# Fitting a nanobody to an S4 domain

How can a binder grip a surface where arginines lie beside nonpolar side chains and acidic groups? Covering a charge strips away its water, a cost that new interactions must repay. Our target, an RNA-binding S4 domain-containing protein from Alphaproteobacteria, poses this problem.

Target sequence: MPETPTEGLRLDKWLWRARFFKTRGLAAKTAEKGFRLNGERSRKTHALVRPGDVLTFRQGAEVRVVRVRALGTRRGPAPEAATLFEDLDPPTAGAGR

Starting nanobody: EVQLVESGGGLVQAGGSLRLSCAASGFTIRNRLMYWYRQAPGKEREWVAAILRRGGTLYADSVKGRFTISRDNSKNTVYLQMNSLKPEDTAVYYCNVDDPRGGNLLGDYWGQGTQVTVSS

A model of the two together, with the target as the first chain:
Amino acid sequence: MPETPTEGLRLDKWLWRARFFKTRGLAAKTAEKGFRLNGERSRKTHALVRPGDVLTFRQGAEVRVVRVRALGTRRGPAPEAATLFEDLDPPTAGAGR
Amino acid sequence: EVQLVESGGGLVQAGGSLRLSCAASGFTIRNRLMYWYRQAPGKEREWVAAILRRGGTLYADSVKGRFTISRDNSKNTVYLQMNSLKPEDTAVYYCNVDDPRGGNLLGDYWGQGTQVTVSS
């Protein structure tokens, strides 16, 4: 349902704000290859994301699974960007290969 | 060849339980993102649950607290334990994995599905 109090932000812009990609173009290009939003598969780079949403997407060789914590207001420095998401499956903490 | 085979579906009364299995072959499920989806008659396929590479789990709101996804790496099998079943859980349940050899994330491999029917 879209009617939480918090408005949505386009996926490509949010990924860029959160510093997963250096540019919105790279974010859009990656999302066009496929991502998941709350389990729903999509290639629509302009899909709206909201706080609480879970995103699964490829960043380079890694698959990231993150929860959106906030939409932010700008692409800030890395510590600010890190506050925008919770990493649900961090790439560096694997027990298996 | 990558294959996923679901089993364990059936007819059950509301309030009952079922455990679905998804046996994988052609790849190891260890360190893979694995998913359950379902499709009710006349509706689009919807996501139900996911198990993350390190064992974390995610659930759709409609099943949270009632369903549990798990895996057994030694049997290369993913499970969906479904408790407190409701008539609205009636659907064909599908197991899904993203392309295990890399590539996109749109779930290149699906099982054939197992029917779950919950009677009132």

Every structure here is predicted, and every binding outcome is inferred from those models, not measured. Numbering is sequential along each chain, with no antibody scheme. Each step changes the template, the best binder so far.

## G56R/G102S/N104D

Binder G56 in CDR2 has no steady partner. In CDR3, G102 grazes target R58, and N104 grazes target K33 and R43.

The variant is predicted to bind more tightly and becomes the template. R56 forms a salt bridge with target E86 and lies against target L88, despite the nearby positive charge of target R67. D104 pairs with target R43, and the S102 backbone hydrogen-bonds to target R58. Charge pairing probably helps, though no change is isolated.

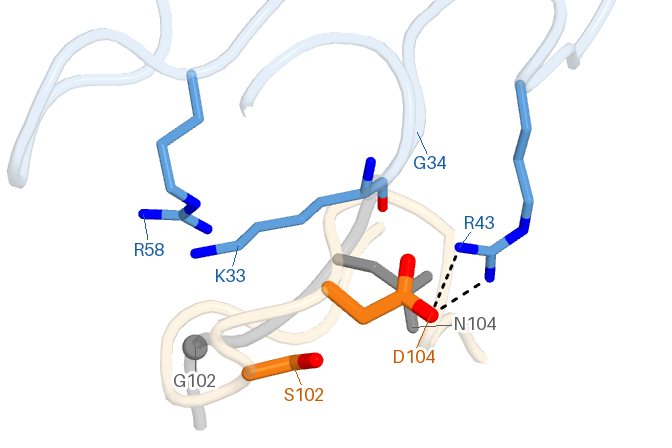
N104D and G102S near target R43 and R58, with old side chains gray, new ones orange and target residues blue. These views use one predicted model apiece and draw its polar contacts as dashes; the discussion ignores those that don't recur across predictions.

## L33D/R56Y/D98E/L106I

Binder L33 in CDR1 touches target V65, while R56 and D98 pair with target E86 and R36, respectively. L106 in CDR3 covers target G34, R41 and R43.

The modelled interaction gets much weaker. No reliable pose emerges, but placing a charge beside valine and giving up the R56 salt bridge are plausible costs.

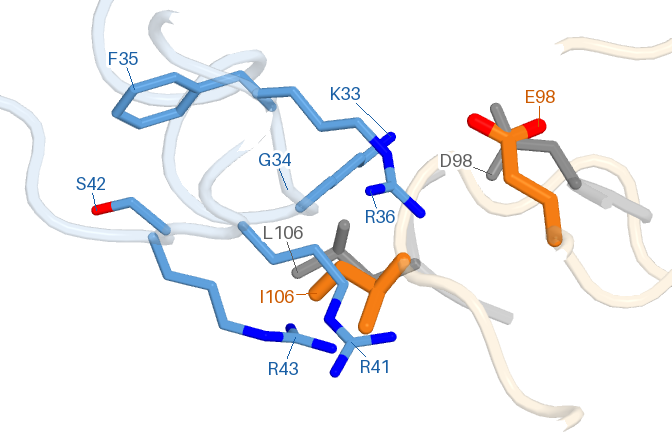
L106I and D98E near target R36, R41 and R43.

## R54N/G103S

Binder R54 in CDR2 only brushes target D89 and P90, as G103 in CDR3 does target K33 and R58.

Predicted binding tightens, and both changes are kept. N54 hydrogen-bonds to the target L88 backbone and, through its own backbone, to target D89. S103 remains peripheral. The shorter asparagine may fit this target loop better, although it is not tested alone.

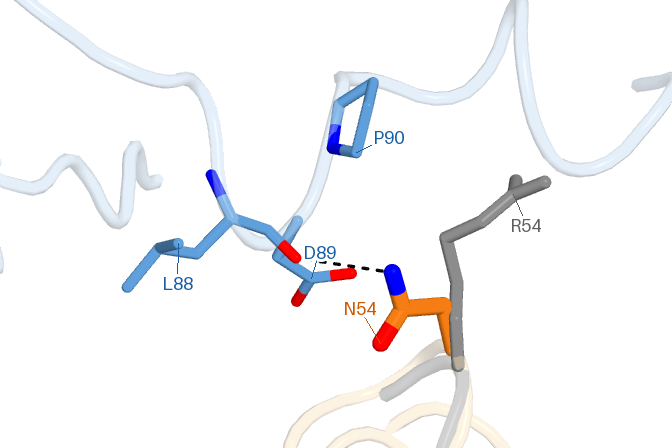
R54N beside target L88, D89 and P90.

## R53Y/S102Q/D108K

Binder R53 in CDR2 pairs with target D89 and hydrogen-bonds to the target V63 backbone. In CDR3, S102 bonds to target R58, and D108 bridges target R36 and R41.

This design is predicted to bind far more weakly. Q102 keeps the backbone bond, but Y53 loses the salt bridge and the bond to target V63, and K108 finds no steady partner. Lost charge pairing is the likely cause.

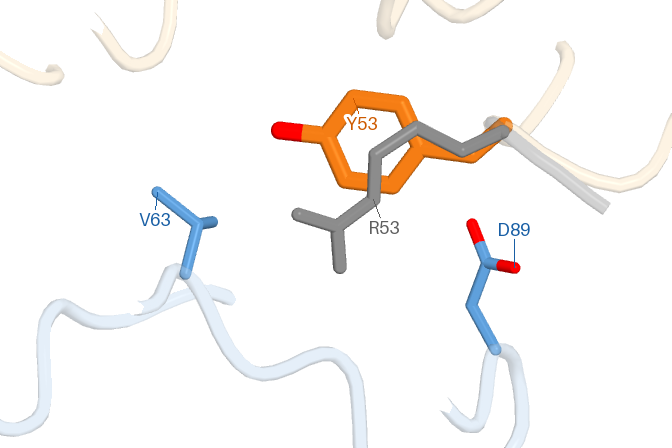
R53Y with target V63 and D89.

## L33F/R56K/L106Q

Binder L33 rests on target V63 and V65, R56 pairs with target E86, and L106 covers target G34 and R41 through R43.

The modelled interaction weakens sharply. F33 also reaches target D89, Q106 shifts its packing to target K33, and K56 loses the salt bridge. Lysine may lack arginine's reach, though the other changes could also be responsible.

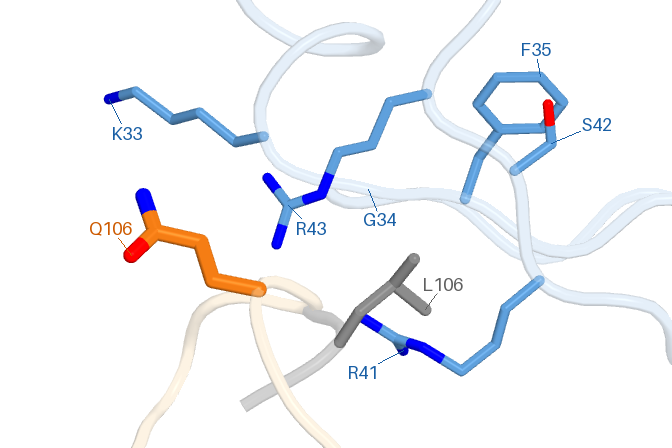
L106Q near target K33, R41 and R43.

## R56A/P100S/L105F/L106V

Binder R56 pairs with target E86. In CDR3, P100 grazes target R58, L105 nestles among target G34, F35, T56, F57 and V63, and L106 covers the adjoining patch.

Much weaker binding is predicted. S100 gains a backbone bond to target R58, but F105 and V106 disengage, and the salt bridges from binder positions 56 and 104 vanish. The reshaped CDR3 probably no longer seats well.

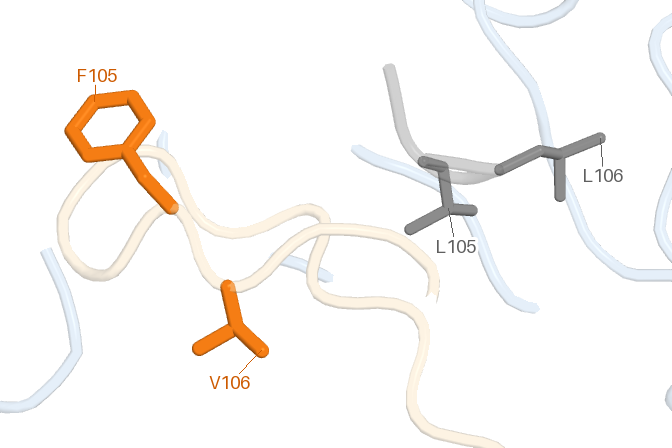
L105F and L106V, with the old binder laid onto the new pose and no target residue within drawing range.

## L52F/N54D/L58R/S103A

In CDR2, binder L52 touches target V65, L88 and D89, N54 bonds to the latter two, and L58 leans on target L88. S103 is peripheral.

The modelled interaction gets far weaker, and the binder's placement is uncertain. Phenylalanine may crowd the site, while D54 may repel target D89.

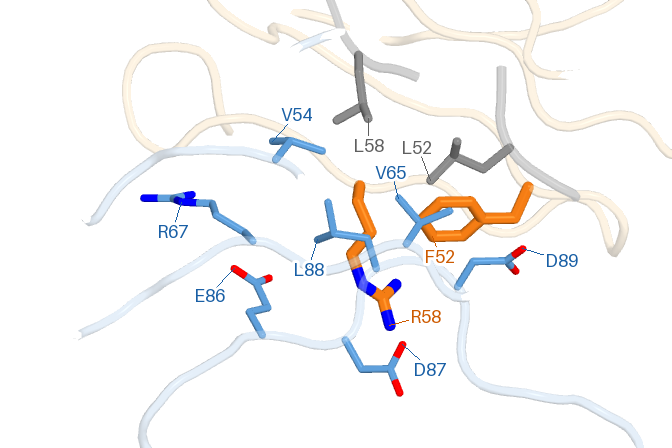
L52F and L58R near target V65, R67, L88 and D89.

## Y35L/D108A

Binder Y35 in CDR1 lies against target R36 and hydrogen-bonds to it. D108 pairs with target R36 and R41.

The result is predicted to bind much more weakly. L35 retains only the packing, A108 loses both salt bridges, and binder L33 leaves the target valines. Depriving the arginines of polar partners is probably costly.

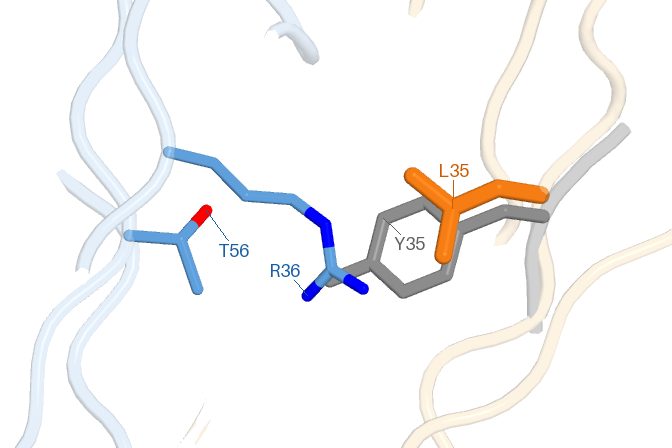
Y35L beside target R36 and T56.

## D98I/P100A/R101E

In this template's CDR3, D98 and R101 lack steady partners, and P100 skims target R58.

Predicted binding is about unchanged, so the template stays. I98 settles against target R36, while binder Y35 loses its hydrogen bond there. A100 and E101 make little or no contact. Gains and losses may cancel.

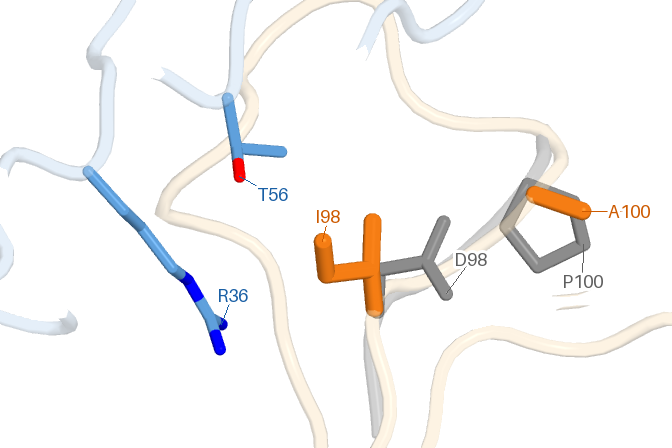
D98I and P100A with target R36 and T56.

## S102W/S103I

Binder S102 bonds to target R58 through its backbone, and S103 brushes target K33 and R58.

The modelled interaction gets weaker. W102 keeps the backbone bond, and I103 hardly reaches target K33. The contacts offer no clear explanation, though neither larger side chain gains packing.

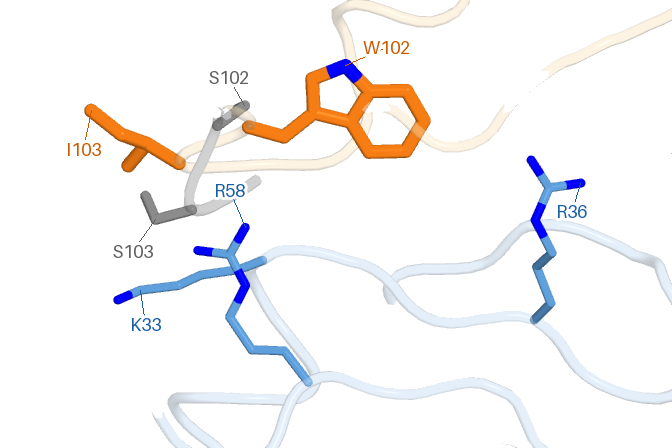
S102W and S103I near target K33, R36 and R58.

## N96K/L105R/L106I

Binder N96 in CDR3 hydrogen-bonds to target R36. L105 sits against target T56, F57 and V63, and L106 against target R41 through R43.

Predicted binding is far weaker, with no dependable pose. Adding positive charges near target arginines, one replacing a well-packed leucine, is a likely liability.

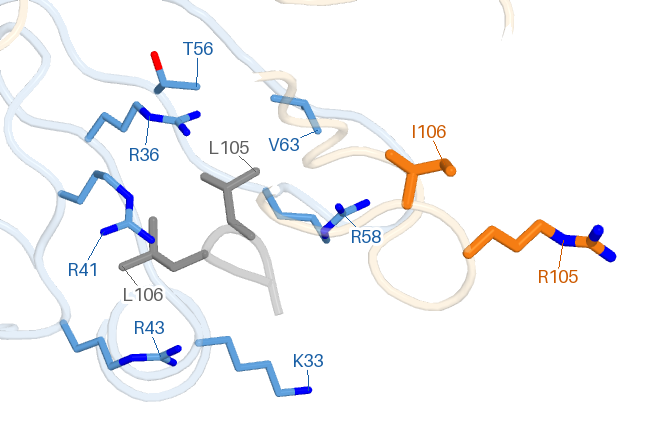
L105R and L106I laid onto the template's pose, near target R36, R41, R43 and R58.

## Y35W/L58I/L106F

Binder Y35 bonds to target R36, L58 touches target L88, and L106 adds a backbone bond to its packing against target R41.

This variant is predicted to bind more weakly. W35 and F106 still pack but lose those hydrogen bonds, and I58 makes only glancing contact. Larger rings apparently do not offset these losses.

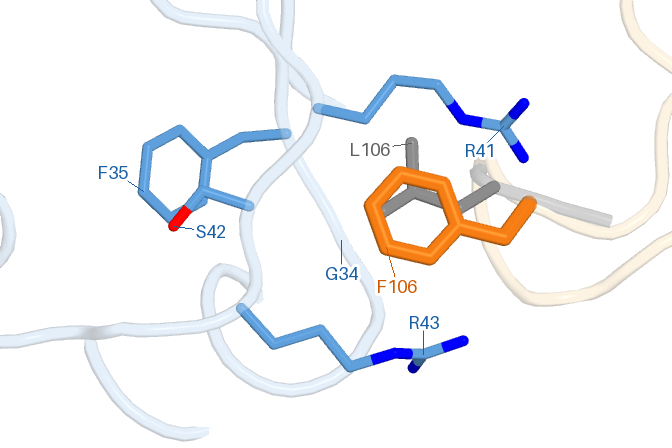
L106F with target G34, R41, S42 and R43.

## I29V/N31T/D98I/G107D

Binder I29 and N31 in CDR1, like D98 and G107 in CDR3, have no steady target contact.

The modelled interaction gets stronger, and all four changes enter the template. Of these, only I98 makes steady contact, against target R36. Elsewhere, binder P100 gains a backbone bond to target R58. Because D98I also appears in the neutral step, it cannot simply take the credit. Loop shape or the added negative charge of D107 may contribute.

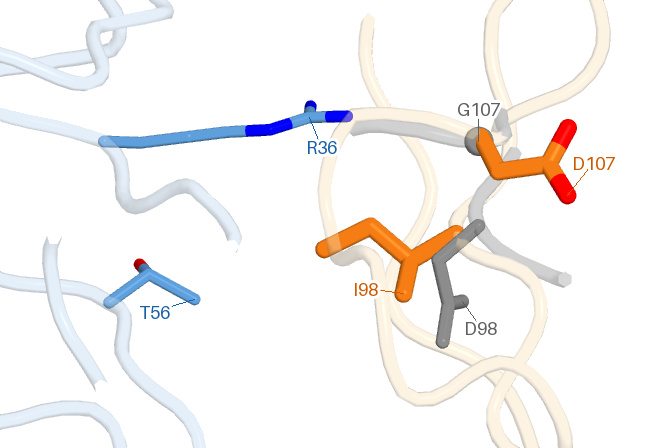
D98I and G107D with target R36 and T56.

## L105T/L106Q

Binder L105 contacts target G34, T56, F57 and V63, while L106 covers target G34 and R41 through R43.

Weaker binding is predicted. T105 hydrogen-bonds to the target backbone at G34 and F35, and Q106 does so at target S42. These bonds probably fail to repay the cost of shedding water and losing leucine packing.

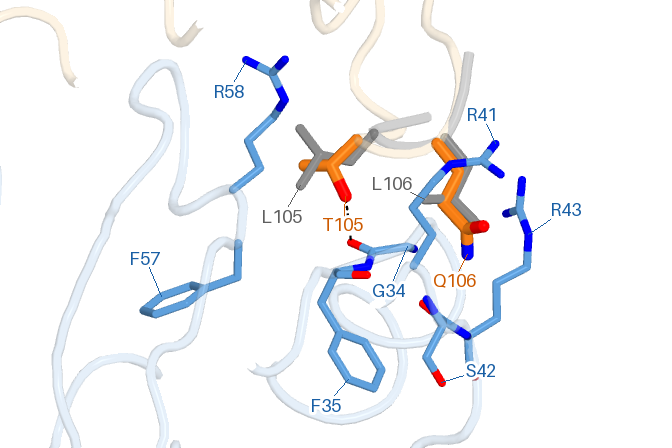
L105T and L106Q near target G34, F35, S42 and F57.

## L33V/S102R/S103D/D108V

Binder L33 touches target V63 and V65, S102 bonds to target R58, S103 grazes target K33, and D108 bridges target R36 and R41.

The modelled interaction weakens. D103 gains a salt bridge to target K33 and R102 keeps the backbone bond, but V33 and V108 scarcely reach the target, and binder L105 loses much of its packing. The new pair seems insufficient compensation.

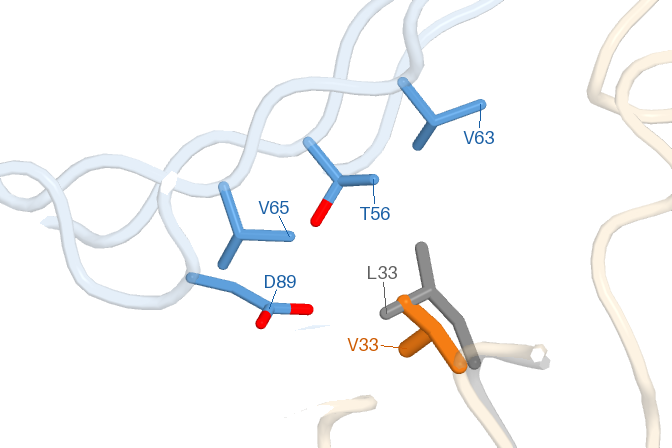
L33V near target V63, V65 and D89.

## L33I/Y35R/P100S/D104A

Binder L33 rests on the target valines, and Y35 now hydrogen-bonds to target T56 while lying against target R36. P100 bonds to target R58, and D104 pairs with target R43.

The design is predicted to bind far more weakly and has no trustworthy pose. Repulsion between binder R35 and target R36, plus removal of the D104 charge, could explain this.

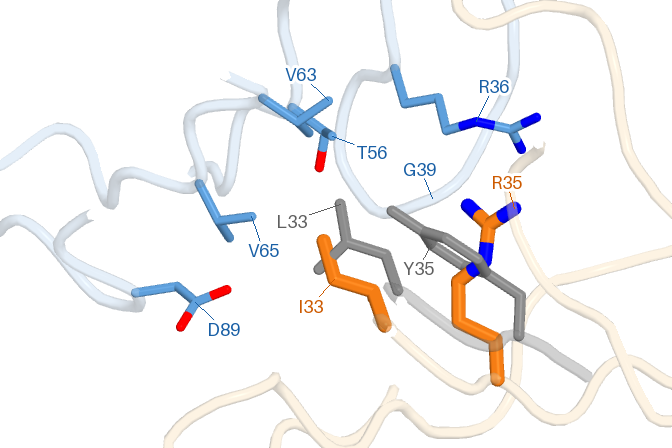
L33I and Y35R near target R36, T56, V63 and V65.

## What the target asks of a binder

The best design carries I29V/N31T/R54N/G56R/D98I/G102S/G103S/N104D/G107D. Its interface is confidently modelled, and it is predicted to bind far more tightly than the starting nanobody.

Final sequence: EVQLVESGGGLVQAGGSLRLSCAASGFTVRTRLMYWYRQAPGKEREWVAAILRNGRTLYADSVKGRFTISRDNSKNTVYLQMNSLKPEDTAVYYCNVIDPRSSDLLDDYWGQGTQVTVSS

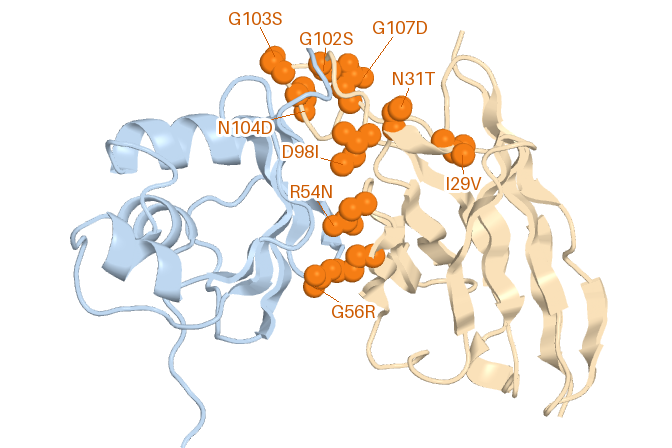
The final complex, with the target pale blue, the binder pale orange and changed side chains as orange spheres.

The predictions favor matching charge locally. Binder D104 and D108 meet target R43, R36 and R41, while binder R53 and R56 meet target D89 and E86. Binder Y35, Y37, N54 and N96 supply neutral hydrogen-bonding groups. Leucines at binder positions 33, 52, 58, 105 and 106 provide close packing, supported by framework W47 and W110.

The models disfavor removing those salt bridges, adding positive charge near target R36, enlarging binder positions 102 and 103 together, or swapping the leucines for polar, aromatic or differently branched residues. Since changes always come in groups, these preferences are better supported as a pattern than at any single position.